# A minibinder against Fructilactobacillus fructivorans dUTPase

This site on the dUTPase of Fructilactobacillus fructivorans poses a mixed chemical problem. Its helices present methionines and leucines among numerous lysines, beside a loop bearing both positive and negative charges. A binder must cover the nonpolar surface while leaving the charged groups paired or in water.

Target sequence: MNISKMVSDTVNLYRQLDAKDQKIWKPGTHVSSSYVSLNIHMSELAKSSGMLKTDITVPSGNRDYQLENYVKTLRDFLLIANLQSWTDIIDVDEQTLNKLSAMKKTDDLNSLYLSMLNMLLKSYYEKSKIGYKHAWTLFLKFGIVDLGFQAEEITDKFDEMIQNDLNTVLDNH

Starting binder sequence: LVKKLKNLEIISDGDGLYFIYVDDEDGERYQAVVEYDPDAREAEIHFLNHRDPEVQQDIRDAVEEAAAIGSDDFTEDVKELLS

The predicted pose of the binder on its target:
């Protein structure tokens, strides 16, 4: 995964979207809006993962829908990192992937989700760069270990979704 | 009495996150994450698969014992905070 390229592509998409909507962000409102967006997409990802055992049977084709929600969440992580000038801590190299591969599947995904949310809220309210890094690591672990996505299929889905969304934004302008 | 736990495994992300795996005598695996914040100089344990306070205390005791005996898996700052 080339995180630097993914950050650049994400920022370009949202810049085009802001230009289409003639959006001018008041101080601090882009960050808070992006954290709310992250929470929404994390919730959709959690719902589609099947962790809520008392509820909904997930439809046929569930893996692609899970990957789609994962990439939506990924884009929010990348945008926030850019807005906060934290892009240095979200890199994913071969050493990072090797460490993740040694981790075991989480038995209680609800607890993992709540830990990630706790770390994200600390990153927002306390401006905790390290708390953001920790949430990012849990997010990578959730996708690669718990949901079993390959780094390559995440990249391919990201590139597909960026291109499709850019086409939509530019065509409607 | 503290439940005897075994096969403690600690996997670090290299940036203050420590994944903890430990088995009870019946082979049930327990999972936790230690989060160390070097800026705040604080460590927190997140329990990932059990809400029973006795099990959580057993896991905490195992982690603190590993830190106290100088496990190479923890940094010196983390060992001090946990012990």

The 83-residue binder meets the site with four strands and their loops. Each variant is made from, and compared with, the incumbent, the best design so far. All structures and effects are computed, not measured, with each outcome drawn from a comparison of predicted interfaces.

## The first strand and the leucine contacts

E9M, in the binder's first strand, is predicted to diminish binding sharply. Glu9 forms a salt bridge with target Lys104, which neutral methionine cannot replace. The variant has no reliable placement on the target, so the importance of this charge pair is an inference.

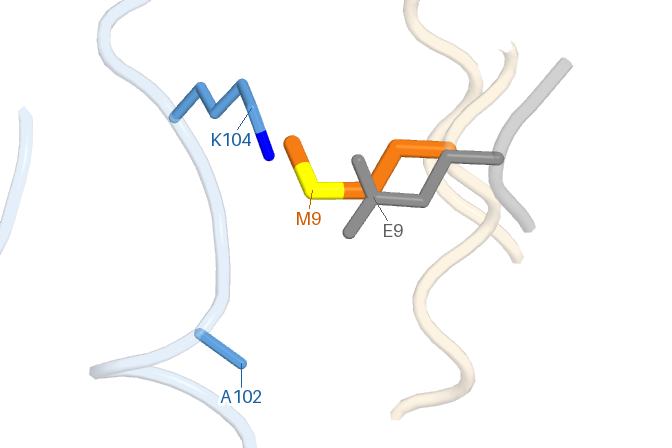
E9M overlaid on the earlier pose, with the old side chain gray, the new one orange, and target Ala102 and Lys104 blue. Only one of the repeated predictions is pictured each time, with dashes for its possible hydrogen bonds; a bond that most other predictions lack is treated as absent in the text.

With L48K, in the loop after the fourth strand, predicted affinity falls steeply. Binder Leu48 nestles against target Thr106, Ser111 and Leu112, whereas the variant finds no convincing position. A long, charged side chain probably suits this partly nonpolar niche poorly.

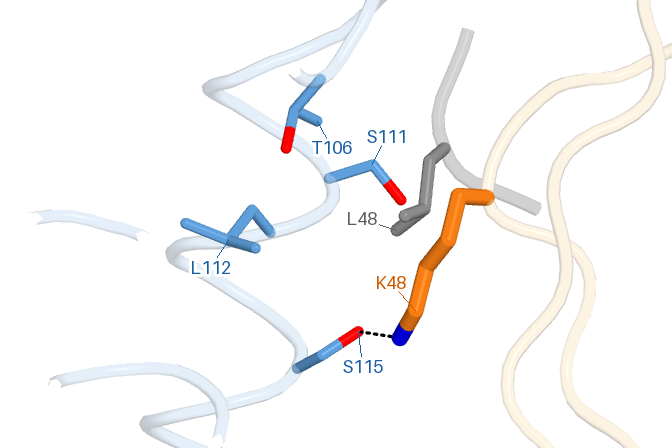
L48K beside target Thr106, Ser111, Leu112 and Ser115.

D37V+L48Y is predicted to bind far worse. It replaces third-strand Asp37, which lies against target Ile130, and introduces a bulky ring at binder position 48. Crowding is plausible, but the new contacts are uncertain and neither mutation is isolated.

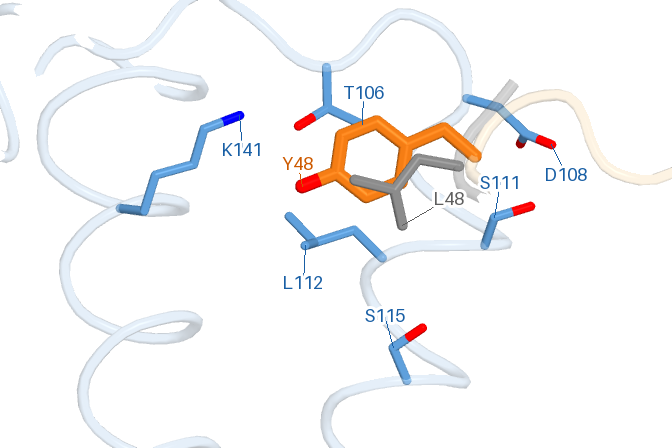
L48Y overlaid on the earlier pose, near target Thr106, Asp108, Ser111 and Leu112.

L17D, in the second strand, causes a large fall in predicted affinity. Binder Leu17 covers target His134, Thr137 and Leu138, and no dependable complex emerges with aspartate. Burying a carboxylate there would likely cost hydration while giving up nonpolar contact.

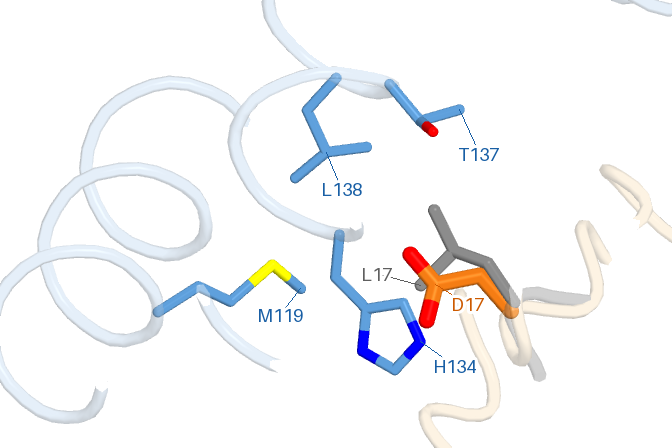
L17D overlaid on the earlier pose, near target Met119, His134, Thr137 and Leu138.

## The sheet against the target helices

E35M+H46Q, in the third and fourth strands, is predicted to boost binding. Binder Met35 keeps glutamate's contact with target Met119 and His134, but gives up a salt bridge to Lys122 and a hydrogen bond to His134. Binder Gln46 retains histidine's hydrogen bond to target Ser115 while leaving Met119. Nearby, binder Tyr36 gains a backbone hydrogen bond with target His134. Methionine may suit the nonpolar surroundings better than a charge does, although the credit cannot be divided. Both mutations enter the incumbent.

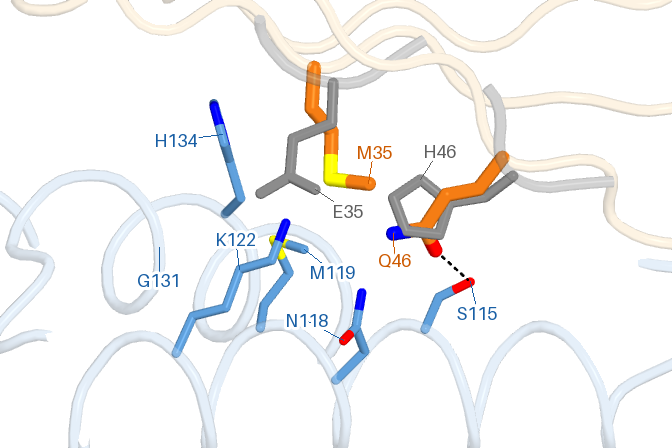
E35M+H46Q with target Ser115, Met119, Lys122 and His134.

D23E, in the second strand, leaves predicted affinity essentially unchanged. Neither acid makes lasting contact with the target, which may explain why the extra length matters little. Binder Arg29 gains a salt bridge to target Asp107 without evident net benefit, and Asp23 stays.

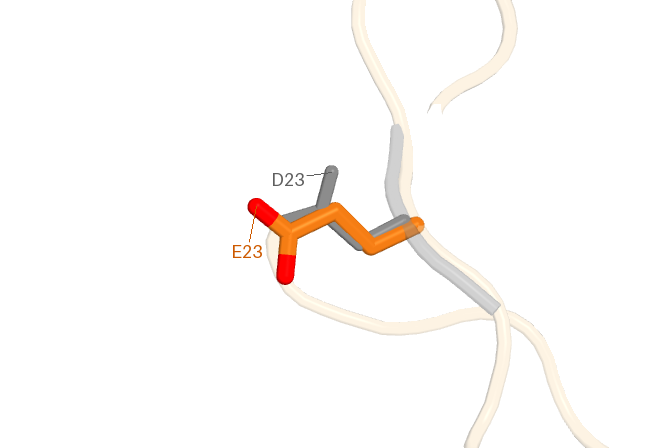
D23E, with no target residue close enough to draw.

I11V+D13Q+Q46S is predicted to bind much worse. First-strand Ile11 rests on target Ala102 and Met103, whereas valine only grazes Met103. In the following loop, Gln13 loses aspartate's salt bridge to target Lys133 and hydrogen bond to Thr137. Binder Ser46 also drops the hydrogen bond to target Ser115. These losses may add up.

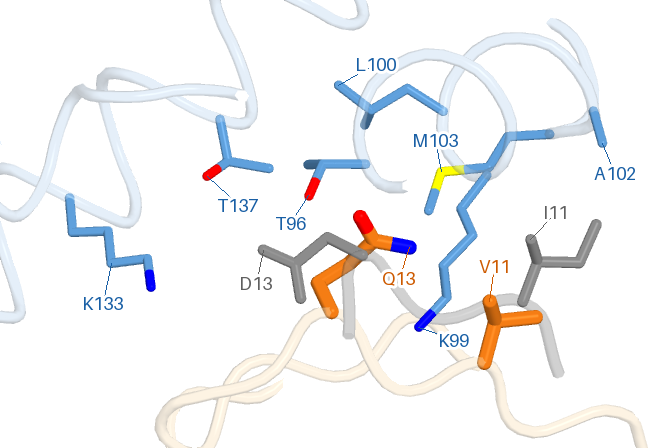
I11V+D13Q near target Lys99, Ala102, Met103, Lys133 and Thr137.

For D13Y+L17F+Y36N, predicted affinity falls substantially. Binder Tyr13 trades aspartate's polar bonds for contact with target Met103 and Thr137. Binder Phe17 leaves target Thr137 and Leu138 for Ile130 and Lys133, and third-strand Asn36 loses the backbone bond to target His134. The new rings may disturb how the sheet sits.

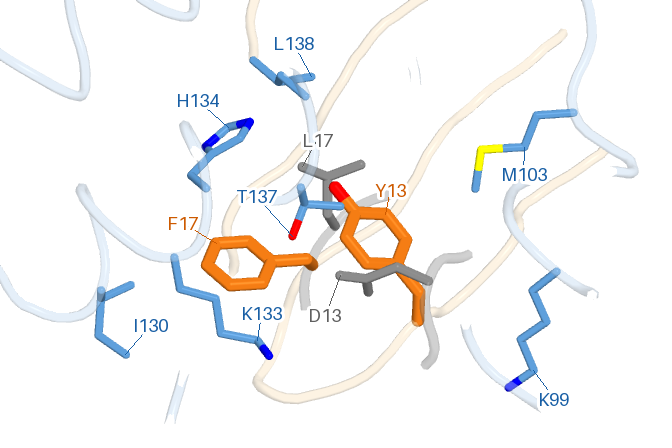
D13Y+L17F among target Met103, Ile130, Lys133, His134, Thr137 and Leu138.

Y21I+Y36L+Q46M is predicted to bind about as well as the incumbent. Second-strand Ile21 still touches target Lys104 but lacks tyrosine's hydrogen bond to its backbone. Binder Leu36 preserves the backbone bond with target His134, which therefore does not require tyrosine. Binder Met46 exchanges a hydrogen bond for broader contact with target Ser115, Asn118 and Met119. Gains and losses may cancel, and none of the mutations is kept.

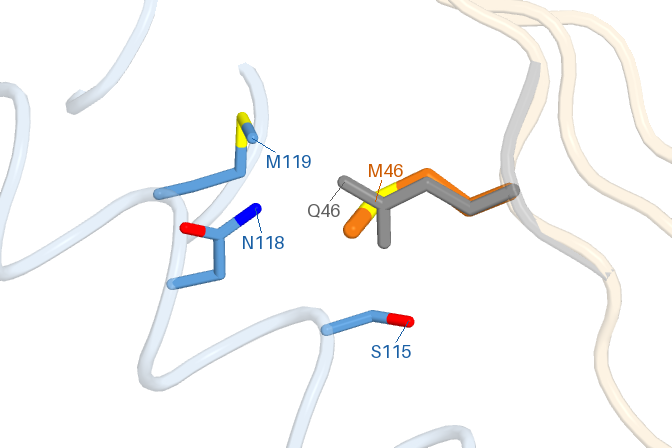
Q46M beside target Ser115, Asn118 and Met119.

F19L+Y36P is predicted to diminish binding greatly. Second-strand Phe19 spans target Met103, Leu138 and Lys141, a surface that leucine may be too small to cover. Proline removes a backbone NH and could distort the third strand where it bonds to target His134. Either could explain why the variant cannot be placed reliably.

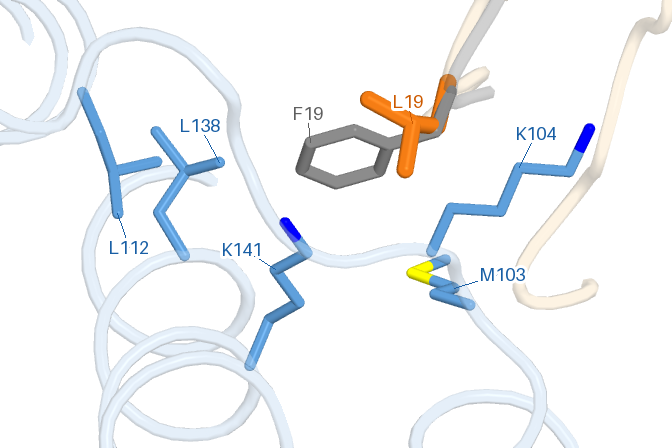
F19L with target Met103, Lys104, Leu112, Leu138 and Lys141.

## The loops and the rim

With I11V+G14D+A40T, predicted affinity rises. Where the binder's loop residue Gly14 only brushes target Lys99, Asp14 forms a salt bridge. Binder Val11 keeps target Ala102 and Met103 and adds Lys99, while loop position 40 remains without steady contact. Binder Leu48 gains a backbone-to-backbone hydrogen bond with target Asp108, although binder Asp13 loses its bonds to Lys133 and Thr137. The new charge pair is a plausible contributor, but it is not tested alone. All three mutations are carried forward.

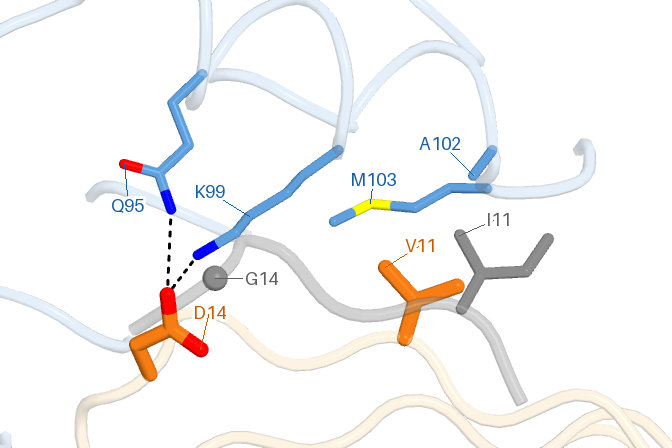
I11V+G14D beside target Gln95, Lys99, Ala102 and Met103.

E9D+L48N+R51M is predicted to bind far worse. It shortens the acid that reaches target Lys104, makes binder position 48 polar, and removes the loop arginine that pairs with target Asp107. Without a trustworthy complex, these possible costs cannot be separated.

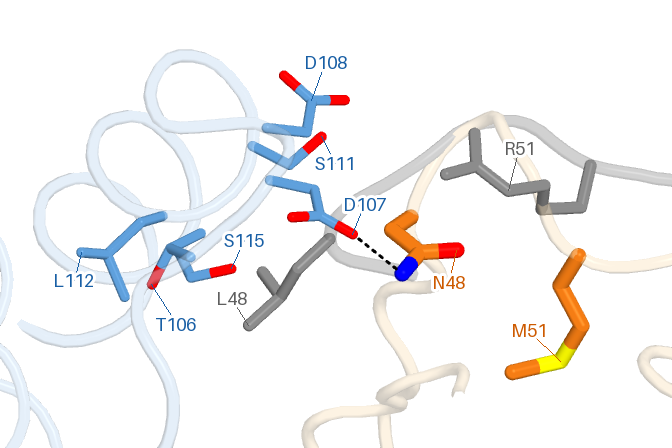
L48N+R51M near target Thr106, Asp107, Asp108, Ser111 and Leu112.

Under D13V+L17V+L48H, predicted affinity falls sharply. Binder Val13 lies against target Lys99, Leu100 and Met103, and neighbouring Asp14 loses its salt bridge. Binder Val17 retains target His134 and Thr137. Binder His48 gains hydrogen bonds to target Ser111 and Ser115 but loses Thr106 and the Asp108 backbone bond. The added polar contacts apparently fail to compensate.

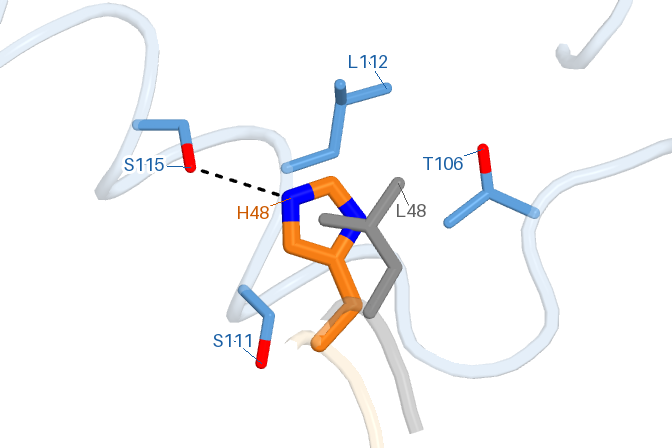
L48H with target Thr106, Ser111, Leu112 and Ser115.

D14V+Q31A is predicted to diminish binding severely. Valine cannot pair with the charge of target Lys99, and alanine cannot make the hydrogen bonds from third-strand Gln31 to the backbone of target Lys105 and Asp107. The variant's placement is uncertain, and either lost link could be responsible.

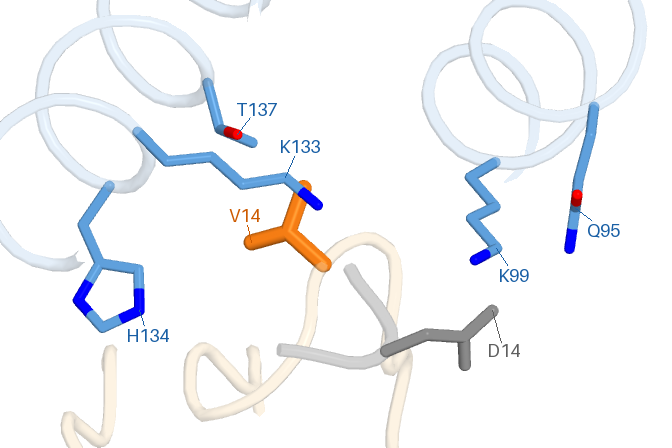
D14V overlaid on the earlier pose, near target Gln95, Lys99 and Lys133.

V33R+L48Y brings a steep fall in predicted affinity. Third-strand Val33 skims target Ser115, Met119 and Leu138, where arginine would add bulk and charge to largely nonpolar surroundings. Tyrosine again replaces binder Leu48. No reliable arrangement emerges, so crowding remains an inference.

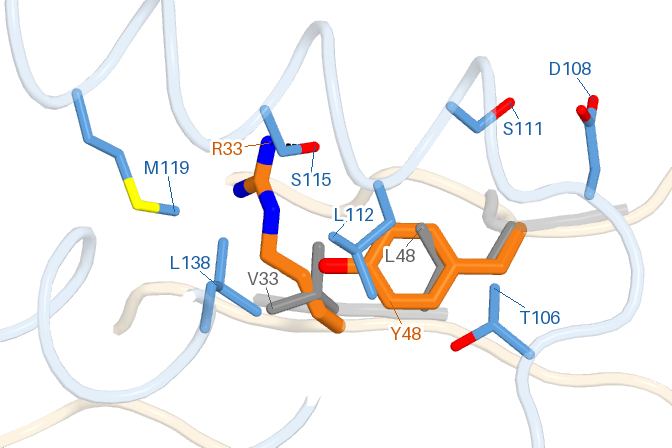
V33R+L48Y among target Thr106, Ser111, Leu112, Ser115, Met119 and Leu138.

L48I is predicted to bind much worse. Isoleucine keeps target Thr106, Ser111 and the Asp108 backbone bond, but loses Leu112. Because the two side chains differ only in branching, this niche appears to select for leucine's shape as well as its nonpolar character.

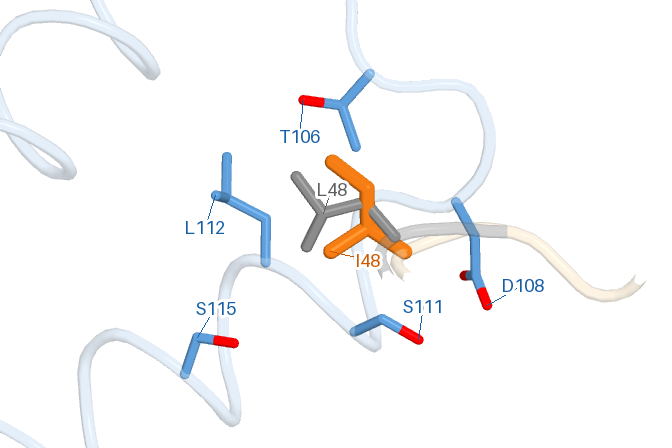
L48I beside target Thr106, Asp108, Ser111 and Leu112.

L1M, at the binder's amino terminus, is predicted to boost binding. Neither residue steadily touches the target, so local contacts do not explain the result. Elsewhere, binder Asp13 regains its bonds to target Lys133 and Thr137, while binder Phe19 loses contact with target Leu138. Met1 joins the incumbent.

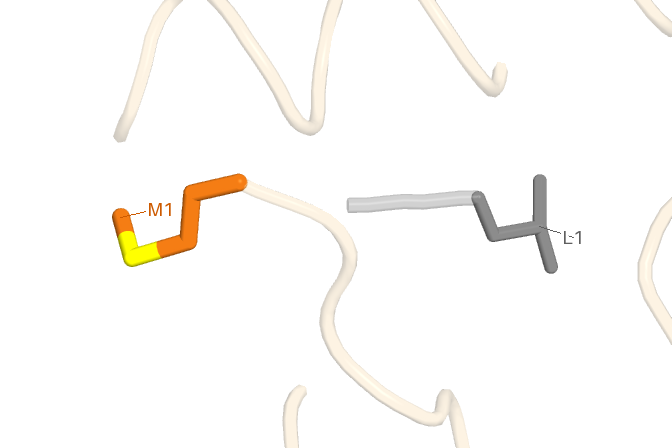
L1M with the old binder overlaid on the new pose and no target residue close enough to draw.

With S12E+G16Y, in the first strand and the following loop, predicted affinity falls greatly. Before and after, binder position 12 only grazes target Lys99, and position 16 target His134. The salt bridge with target Lys133 passes from binder Asp13 to Asp14. These shifts explain little, though replacing glycine could strain the turn.

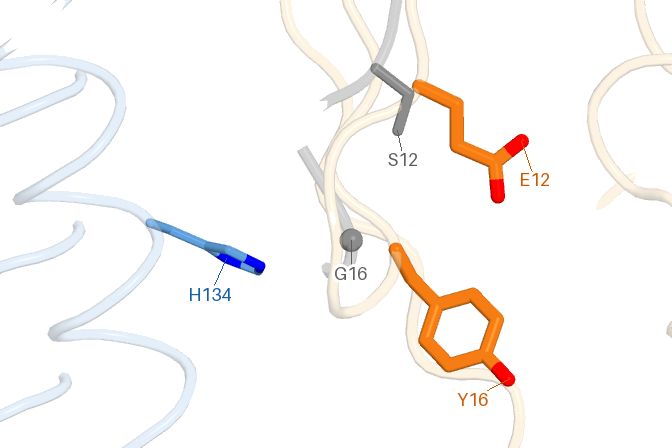
S12E+G16Y with target His134.

## The whole interface

The best design carries L1M+I11V+G14D+E35M+A40T+H46Q. It is predicted to bind far better than the starting binder, and its interface is modelled with confidence.

Final binder sequence: MVKKLKNLEIVSDDDGLYFIYVDDEDGERYQAVVMYDPDTREAEIQFLNHRDPEVQQDIRDAVEEAAAIGSDDFTEDVKELLS

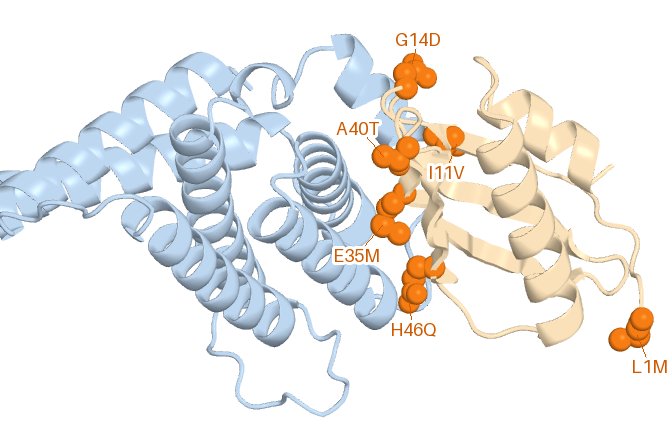
The final complex, with the target pale blue, the binder pale orange and side chains that differ from the start as orange spheres.

The predictions favor a closely fitted nonpolar centre. The clearest cases are binder Leu48, against target Thr106, Ser111 and Leu112, and binder Leu17, against target His134, Thr137 and Leu138. Combined mutations give less direct support for Phe19 over target Met103 and Met35 over target Met119.

Around this centre, the predictions favor acids that reach the target's lysines, most clearly binder Glu9 with Lys104. The best design also pairs binder Asp14 with target Lys99, and binder Asp13 and Asp15 with target Lys133, while its Gln31 and Arg51 hold the target loop through hydrogen bonds and a salt bridge. Binder positions 11, 21, 23, 36 and 46 accept some substitutions.

The changes to avoid are a charge at binder position 17, loss of the acid at 9, and replacement of Leu48, even by isoleucine. Arginine at 33, proline at 36 and tyrosine at 16 are also suspect, although each appears only alongside another mutation.